Nanobody mutations against a sterol-binding domain protein

A methionine sits beside a phenylalanine on a short helix of the target, a sterol-binding domain protein from Bacillota, and the starting nanobody lies across both. Every complex here is a computed model, so structures and binding outcomes are predictions rather than measurements.

Target: MQFTEMLEKVRAGTESASVDGEPVFQFALSGDNGGDFYISVANGKGEVSEGQAEDADVTIEMSDENFNKLLHGKLNATTAFMVGKIKIKGDLSLAMKLQSLLG

Starting binder: QVQLVESGGGSVQAGGSLRLSCAASGKTSIIDYLGWFRQAPGKEREGVAALLRRNGAGYYADSVKGRFTVSLDNAKNTVYLQMNSLKPEDTALYYCAALRVLGGGASRLGFEIYWGQGTQVTVSA

Predicted complex (target, then binder):
Amino acid sequence: MQFTEMLEKVRAGTESASVDGEPVFQFALSGDNGGDFYISVANGKGEVSEGQAEDADVTIEMSDENFNKLLHGKLNATTAFMVGKIKIKGDLSLAMKLQSLLG
Amino acid sequence: QVQLVESGGGSVQAGGSLRLSCAASGKTSIIDYLGWFRQAPGKEREGVAALLRRNGAGYYADSVKGRFTVSLDNAKNTVYLQMNSLKPEDTALYYCAALRVLGGGASRLGFEIYWGQGTQVTVSA
Repeated sequence: MQFTEMLEKVRAGTESASVDGEPVFQFALSGDNGGDFYISVANGKGEVSEGQAEDADVTIEMSDENFNKLLHGKLNATTAFMVGKIKIKGDLSLAMKLQSLLG
Repeated sequence: QVQLVESGGGSVQAGGSLRLSCAASGKTSIIDYLGWFRQAPGKEREGVAALLRRNGAGYYADSVKGRFTVSLDNAKNTVYLQMNSLKPEDTALYYCAALRVLGGGASRLGFEIYWGQGTQVTVSA
């Protein structure tokens, strides 16, 4: 799955975000189909942008392969975090809302 | 509230073994996962192994598969990390972690996490 295809799936999932405030979630995907993007929440809706945010509240790192599994429901995010397949920097409690963002 | 107390750290030569223990107390009925993270000097804390309490299933970082085993004594609310074939790269402060899954069933990242204070493992070449 190419990076742009993954971003389109993310955009479809963020039409409704159950997150208070206006947090910014940075994603950094490694691998041949990886890349950086971020989700900015405003008015209960997520906006997906390519690249790096200047002031992300939380940064989520994983391989492109693991992100693809996550998007298709083939990876348990909690287990992946516990064993280092998903790395979280910054506001960990905010990262708790990730699944509701990604639909 | 959950309290975690680690023990069993120490120094060992490469190729040796250690067994870490983590006793959980307090509201332990809310814990869904028990596991271990480690942090080497100048590095980020990384997940090492986890056990799902419901069924006892163990999960491992690729770097420790086949060498480390996580297990649980439910009667004592104590999780263990058996570390075999230790390498100098395993030198780190090892933290016990307890994780409570929150929210509706679809969100796997909705959780609270409780940390122990850590136990040092040092592996000499």

Numbering runs sequentially along each chain, not by an antibody scheme. Mutations are always in the binder, and each candidate is built from the best design so far and compared with it.

1. Problem: In CDR3, Leu99 rests on target Thr78, Phe81 and Met82, while Gly105 has no steady contact. Is predicted binding preserved, improved or reduced following L99V and G105R? Solution: Improved, and both carry forward. Val99 keeps only Met82 and Arg105 finds no partner, but binder Val48 gains a backbone hydrogen bond with Met82 and binder Phe111 reaches Thr78. The smaller valine may let the binder settle closer, though neither mutation is isolated.

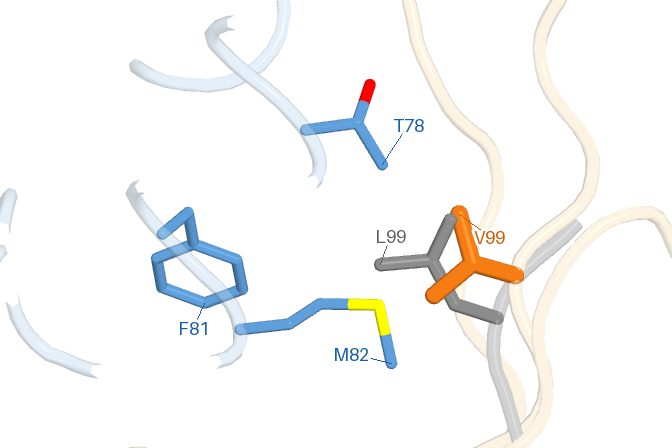
L99V near target Thr78, Phe81 and Met82, with the old side chain gray, the new one orange and the target blue. Throughout, dashed lines are the polar contacts of just the one model drawn; some don't hold up in repeat predictions, and the text doesn't count them.

2. Problem: In CDR1, Tyr33 contacts target Thr78 and Met82 and hydrogen-bonds to Thr79, while Gly35 grazes Met82. In CDR3, Ala106 grazes target Ser100, and Phe111 contacts Thr78 and Met96. True or false: Y33I, G35N, A106L and F111A would outperform the best design so far. Solution: False, predicted binding is far worse, with no reliable pose. Losing two aromatic rings probably strips away important packing.

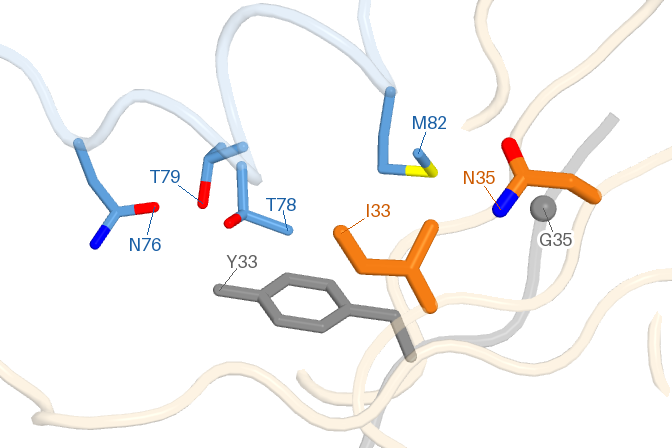
Y33I and G35N near target Asn76, Thr78, Thr79 and Met82.

3. Problem: Binder Tyr33, Val99 and, faintly, Leu34 meet target Met82, while Ala106 skims target Ser100. Do Y33S, L34Y, V99N and A106S weaken or strengthen the modelled association? Solution: They weaken it greatly, and the pose becomes uncertain. Small polar residues at 33 and 99 would cover the greasy methionine poorly.

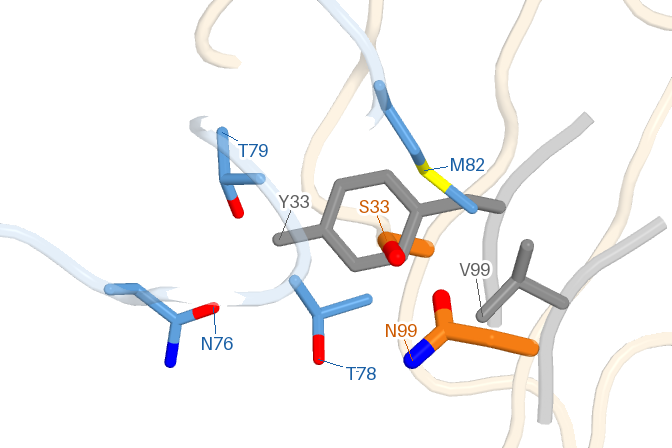
Y33S and V99N near target Asn76, Thr78, Thr79 and Met82.

4. Problem: In CDR3, Leu109 leans on target Gln99 and Gly110 brushes Met96. How does predicted binding fare after L109F and G110A? Solution: It is roughly preserved, and neither is kept. Phe109 reaches target Leu70, Ala77, Ile86, Met96 and Leu98, but Ala110 has no steady contact and binder Ile113 loses Phe81. Gains and losses may cancel.

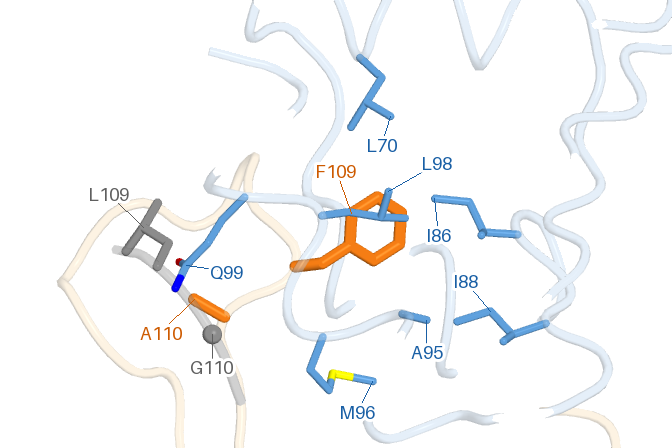
L109F and G110A, the old binder laid onto the new pose, near target Leu70, Ile86, Ile88, Ala95, Met96, Leu98 and Gln99.

5. Problem: In CDR3, Gly103 has no steady contact and Gly110 brushes target Met96. True or false: G103S with G110A would outperform the best design so far. Solution: True, in the prediction, and both are kept. The new residues touch little, but binder Val101 gains target Thr78, and binder Ala106 meets Asn76 and forms a backbone hydrogen bond with Ala77. Replacing flexible glycines may steady the loop.

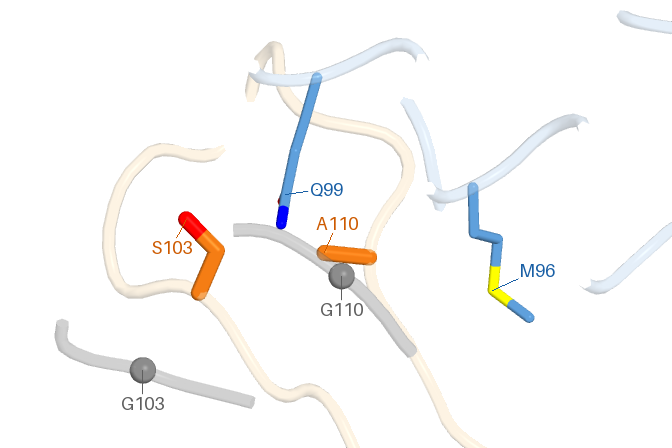
G110A and G103S near target Met96 and Gln99.

6. Problem: Binder Arg53 (CDR2) and Ser103 lack steady contacts, Arg105 hydrogen-bonds to the backbone of target Gly103, and Arg108 lies against target Gln99. Do R53T, S103G, R105G and R108S weaken or strengthen the predicted association? Solution: They weaken it. Ser108 hydrogen-bonds to Gln99, but the bond from 105 disappears and binder Ala106 leaves Asn76. The added glycines may loosen CDR3.

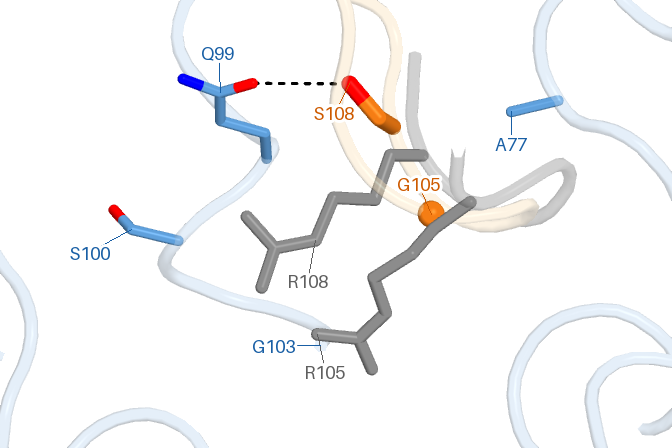
R108S and R105G near target Ala77, Gln99, Ser100 and Gly103.

7. Problem: Binder Ser107 skims target Leu70, Gly73, Leu75 and Ala77, while Phe111 contacts Thr78, Phe81, Leu92 and Met96. Is predicted binding preserved, improved or reduced following S107L and F111V? Solution: Sharply reduced. Leu107 reaches target Leu70 and Leu102, but Val111 loses Phe81 and Leu92. Binder Leu109 and Ile113 pick up Phe81, apparently without making up for the missing ring. Leucine at 107 could also be responsible.

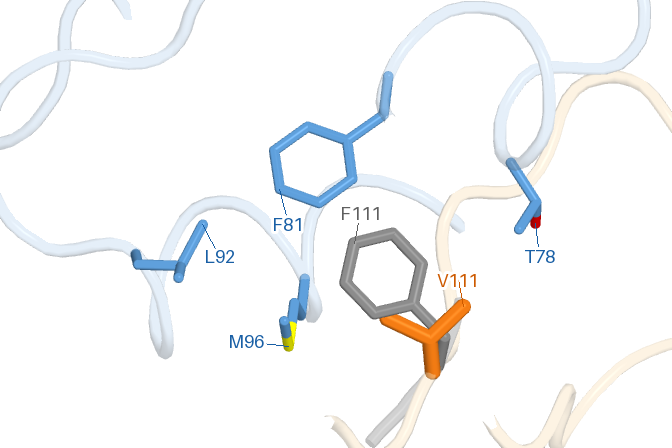
F111V near target Thr78, Phe81, Leu92 and Met96.

8. Problem: Binder Ala106 contacts target Asn76 and bonds to the Ala77 backbone, while Leu109 touches Ala77 and Met96. True or false: A106I with L109F would outperform the best design so far. Solution: False, they are predicted to roughly tie, and neither is kept. Ile106 retains the same contacts, and Phe109 reaches target Ile86, Ile88, Ala95, Met96 and Leu98. Binder Tyr33 loses its Thr79 hydrogen bond and Phe111 loses Leu92, perhaps offsetting the gain.

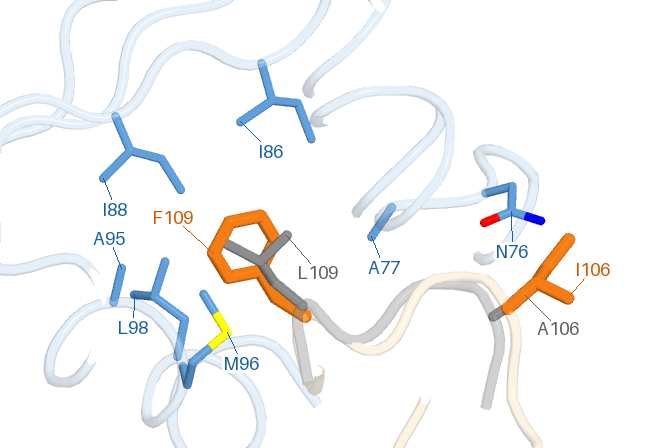
L109F and A106I near target Asn76, Ala77, Ile86, Ile88, Ala95, Met96 and Leu98.

9. Problem: Binder Ser103 is free, Ala106 meets target Asn76 and Ala77, Arg108 meets Gln99, and Leu109 meets Ala77 and Met96. Do S103G, A106I, R108S and L109F weaken or strengthen the modelled association? Solution: They do neither, and are set aside. Phe109 again enters the hydrophobic pocket, and Ser108 still touches Gln99. Set beside candidate 8, this suggests that S103G and R108S together matter little.

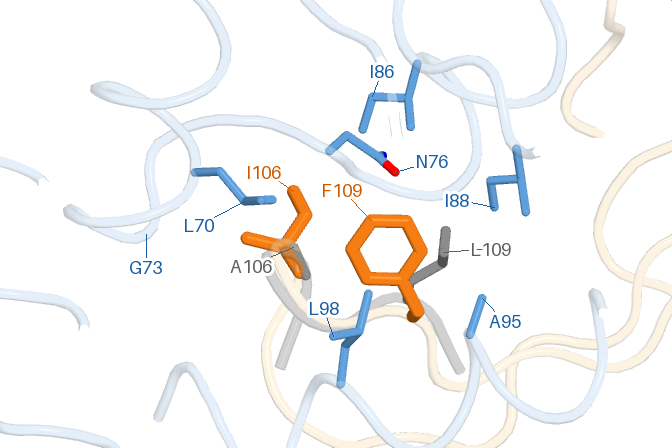
L109F and A106I near target Leu70, Gly73, Asn76, Ile86, Ile88, Ala95 and Leu98.

10. Problem: Binder Tyr33 and Tyr59 (CDR2) both engage target Thr79, Arg105 bonds to target Gly103, and Ser107 skims the stretch around Gly73. How does predicted binding fare after Y33N, Y59F, R105I and S107D? Solution: It is greatly reduced, with no dependable pose. Losing the ring at 33 or placing a charge beside target Leu70 and Leu75 could explain this.

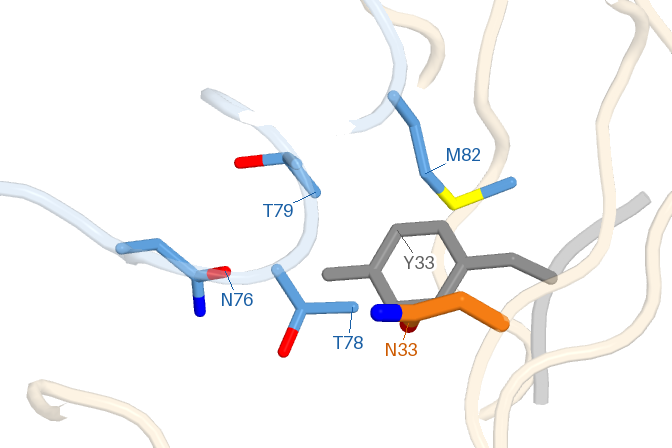
Y33N near target Asn76, Thr78, Thr79 and Met82.

11. Problem: Binder Leu34 grazes target Met82, and Ala50 in CDR2 sits against it. True or false: L34F with A50H would outperform the best design so far. Solution: False, it is predicted to do far worse and finds no convincing pose. The larger side chains probably crowd the space the methionine occupies.

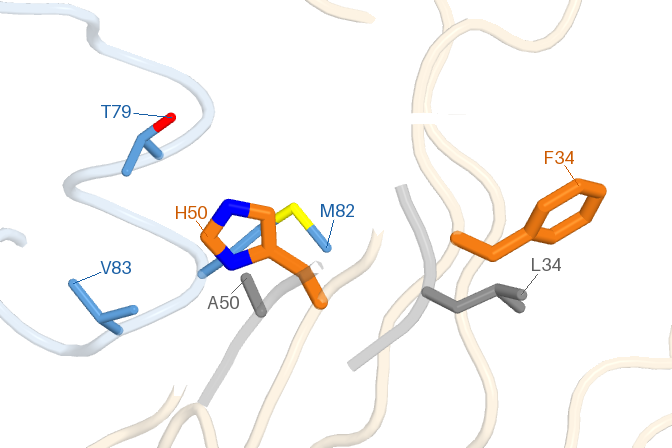
A50H and L34F near target Thr79, Met82 and Val83.

12. Problem: Binder Thr28 (CDR1) and Asn55 (CDR2) lack steady contacts, Ala106 meets target Asn76 and Ala77, and Arg108 meets Gln99. Do T28I, N55D, A106P and R108S weaken or strengthen the predicted association? Solution: Neither, so none is kept. Pro106 loses Asn76 but retains the Ala77 backbone bond, and Ser108 hydrogen-bonds to Gln99. Position 106 seems to work largely through its backbone.

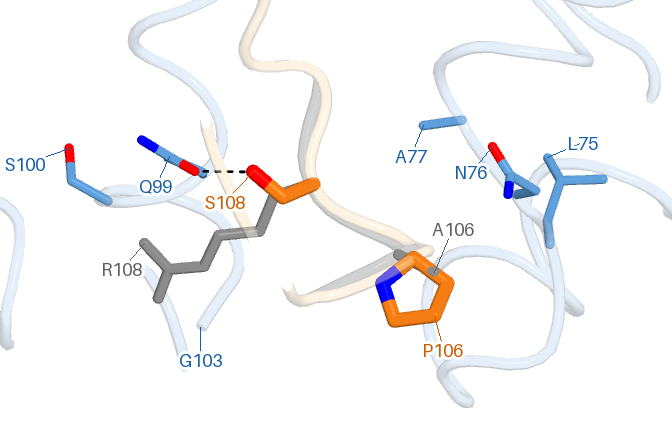
A106P and R108S near target Leu75, Asn76, Ala77, Gln99, Ser100 and Gly103.

13. Problem: Binder Leu52 (CDR2) is free, Ala106 meets target Asn76 and Ala77, Leu109 meets Ala77 and Met96, and Ile113 brushes Phe81 and Leu92. Is predicted binding preserved, improved or reduced following L52D, A106I, L109F and I113V? Solution: Improved, and all four carry forward. Ile106 adds target Leu75, Val113 settles against Leu92, and Phe109 nestles among Leu70, Ile86, Ile88, Met96, Leu98 and Leu102. Binder Tyr33 shifts its hydrogen bond to Asn76. Since A106I and L109F only tied in candidate 8, the gain appears to need L52D, I113V or both, although Asp52 makes no steady contact.

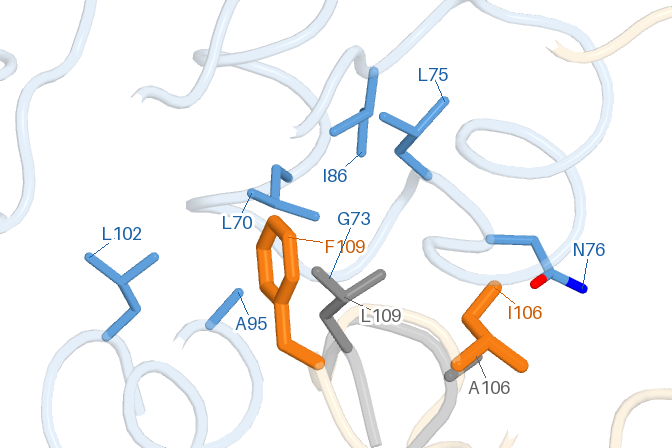
L109F and A106I near target Leu70, Gly73, Leu75, Asn76, Ile86, Ala95 and Leu102.

14. Problem: Binder Tyr33 bonds to target Asn76, Ala97 grazes Met82, Val101 contacts Thr78, and Phe109 fills the pocket. True or false: Y33F, A97I, V101L and F109I would outperform the best design so far. Solution: False, predicted binding is much worse. Phe33 keeps its packing but has no hydroxyl for Asn76, Ile97 and Leu101 make only glancing contacts, and binder Ile106 loses its Ala77 bond. Ile109 merely skims the pocket's edge, so CDR3 has probably lost its seat.

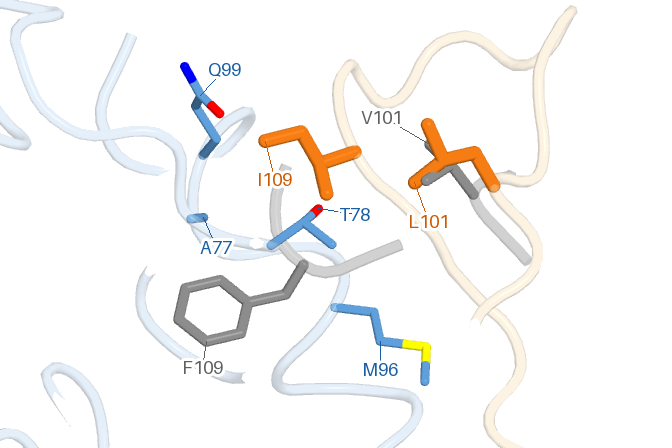
F109I and V101L, the old binder laid onto the new pose, near target Ala77, Thr78, Met96 and Gln99.

15. Problem: Binder Tyr33 engages target Asn76, Thr78, Thr79 and Met82, while Ser107 now touches Leu70 and Gly73 and hydrogen-bonds to the Lys74 and Leu75 backbone. Do Y33A and S107R weaken or strengthen the modelled association? Solution: They weaken it severely, leaving no trustworthy pose. Alanine cannot cover the tyrosine's surface, and arginine is probably too large for the serine's niche.

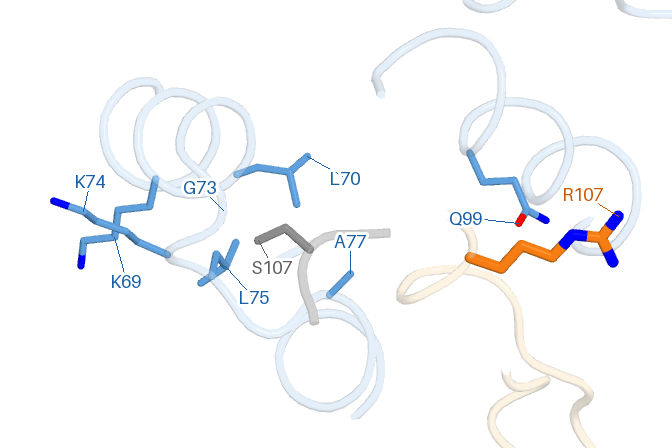
S107R, the variant laid onto the earlier design's pose, near target Lys69, Leu70, Gly73, Lys74, Leu75, Ala77 and Gln99.

16. Problem: Binder Leu34 and Gly35 graze target Met82, Ile106 lies along Leu75 to Ala77, and Ala110 brushes Met96 and Gln99. How does predicted binding fare after L34A, G35H, I106V and A110S? Solution: It falls steeply, and the pose is unresolved. Position 106 tolerates varied residues, so a likelier cause is histidine crowding Met82 where glycine left room.

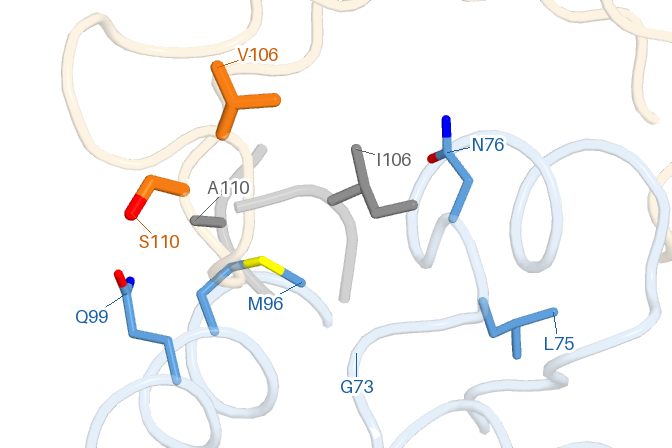
I106V and A110S, the variant laid onto the earlier design's pose, near target Gly73, Leu75, Asn76, Met96 and Gln99.

17. Problem: Binder Tyr33 spans target Asn76 to Met82, and Phe111 contacts Thr78, Phe81 and Met96. True or false: Y33S with F111Y would outperform the best design so far. Solution: False, it is predicted to fall far short, without a credible pose. Losing the ring at 33 may suffice, though a hydroxyl at 111 could also suit its largely nonpolar surroundings poorly.

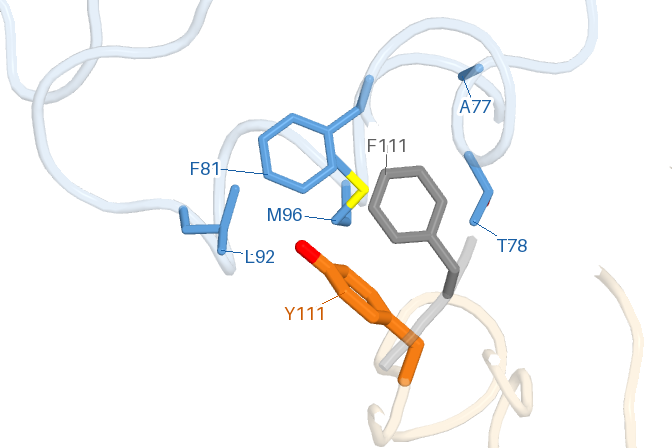
F111Y near target Ala77, Thr78, Phe81, Leu92 and Met96.

18. Problem: Binder Asp52 and Arg53 lack steady contacts, Phe109 fills the pocket, and Ala110 brushes target Met96 and Gln99. Do D52K, R53T, F109L and A110G weaken or strengthen the predicted association? Solution: They weaken it. Leu109 reaches only target Ala77 and Ile86, and binder Ile106 loses Leu75, while Lys52 and Thr53 stay free. A less filled pocket and a more flexible loop are plausible causes.

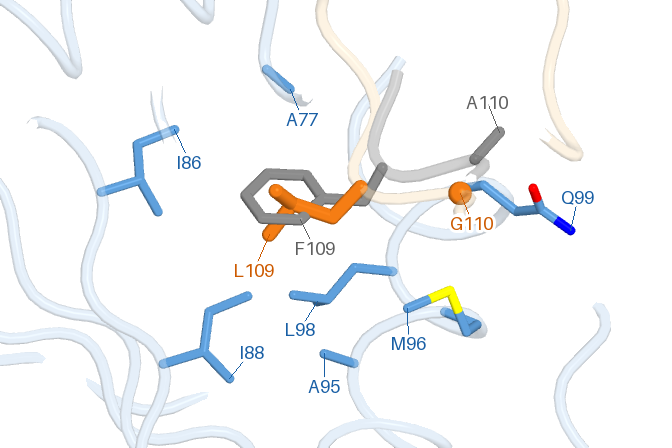
F109L and A110G near target Ala77, Ile86, Ile88, Ala95, Met96, Leu98 and Gln99.

19. Problem: Binder Val99 contacts target Thr78 and Met82, while Ser107 touches Leu70 and Gly73 and bonds to the Lys74 and Leu75 backbone. Is predicted binding preserved, improved or reduced following V99I and S107G? Solution: Greatly reduced. Ile99 adds target Phe81, but Gly107 retains only a backbone bond with Leu75, and binder Val101 loses Thr78. Losing the serine hydroxyl may unfasten the loop, and extra bulk at 99 may contribute.

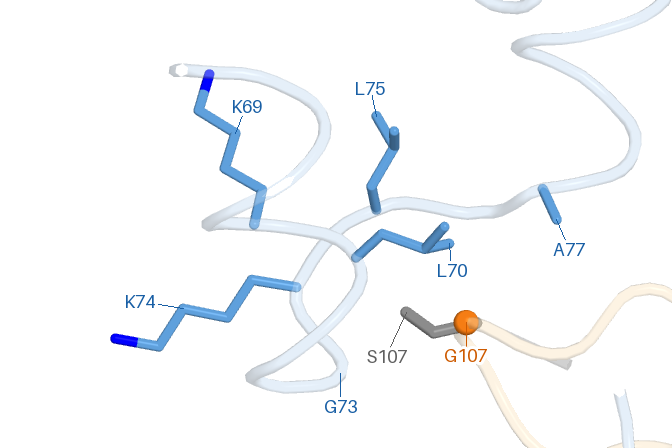
S107G near target Lys69, Leu70, Gly73, Lys74, Leu75 and Ala77.

The best design overall is candidate 13, carrying L52D, L99V, G103S, G105R, A106I, L109F, G110A and I113V. It is predicted to bind far better than the starting design, with a confidently modelled interface.

Final binder: QVQLVESGGGSVQAGGSLRLSCAASGKTSIIDYLGWFRQAPGKEREGVAALDRRNGAGYYADSVKGRFTVSLDNAKNTVYLQMNSLKPEDTALYYCAAVRVLSGRISRFAFEVYWGQGTQVTVSA

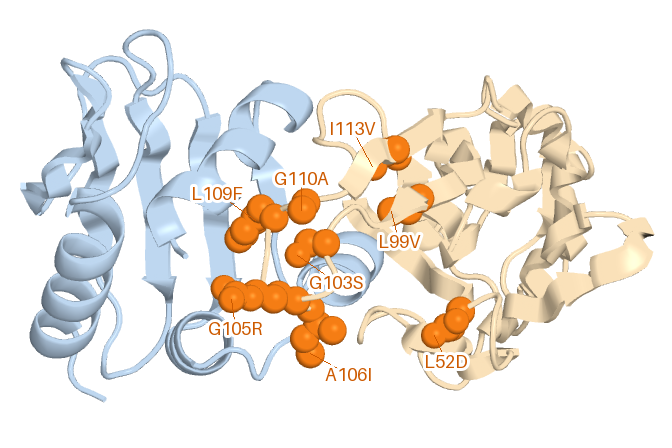
The final complex, with the target pale blue, the binder pale orange and side chains that differ from the start as orange spheres.

The predictions favor a binder that encloses target Met82 without crowding it: Tyr33 and Phe37 supply rings, Gly35 and Ala50 stay small, Val99 is compact and nonpolar, and Val48 offers a backbone hydrogen bond. Binder Tyr33 also bonds to target Asn76, Tyr59 covers Thr79, Val101 covers Thr78, and Glu44 lies against Lys89.

In CDR3, they favor Phe111 against target Phe81 and Met96, and Val113 against Leu92. Phe109 suits the hydrophobic pocket lined by target Leu70, Ile86, Ile88 and Leu98, though it helps only in combination. The target backbone from Lys74 to Ala77 calls for hydrogen bonds from a small Ser107 and the main chain at 106, while binder positions 106 and 108 tolerate different side chains.

The models argue against replacing Tyr33, Ser107 or Phe111, adding bulk around target Met82, and returning several glycines to CDR3. Because every candidate combines mutations, these preferences are inferred from patterns rather than from single changes.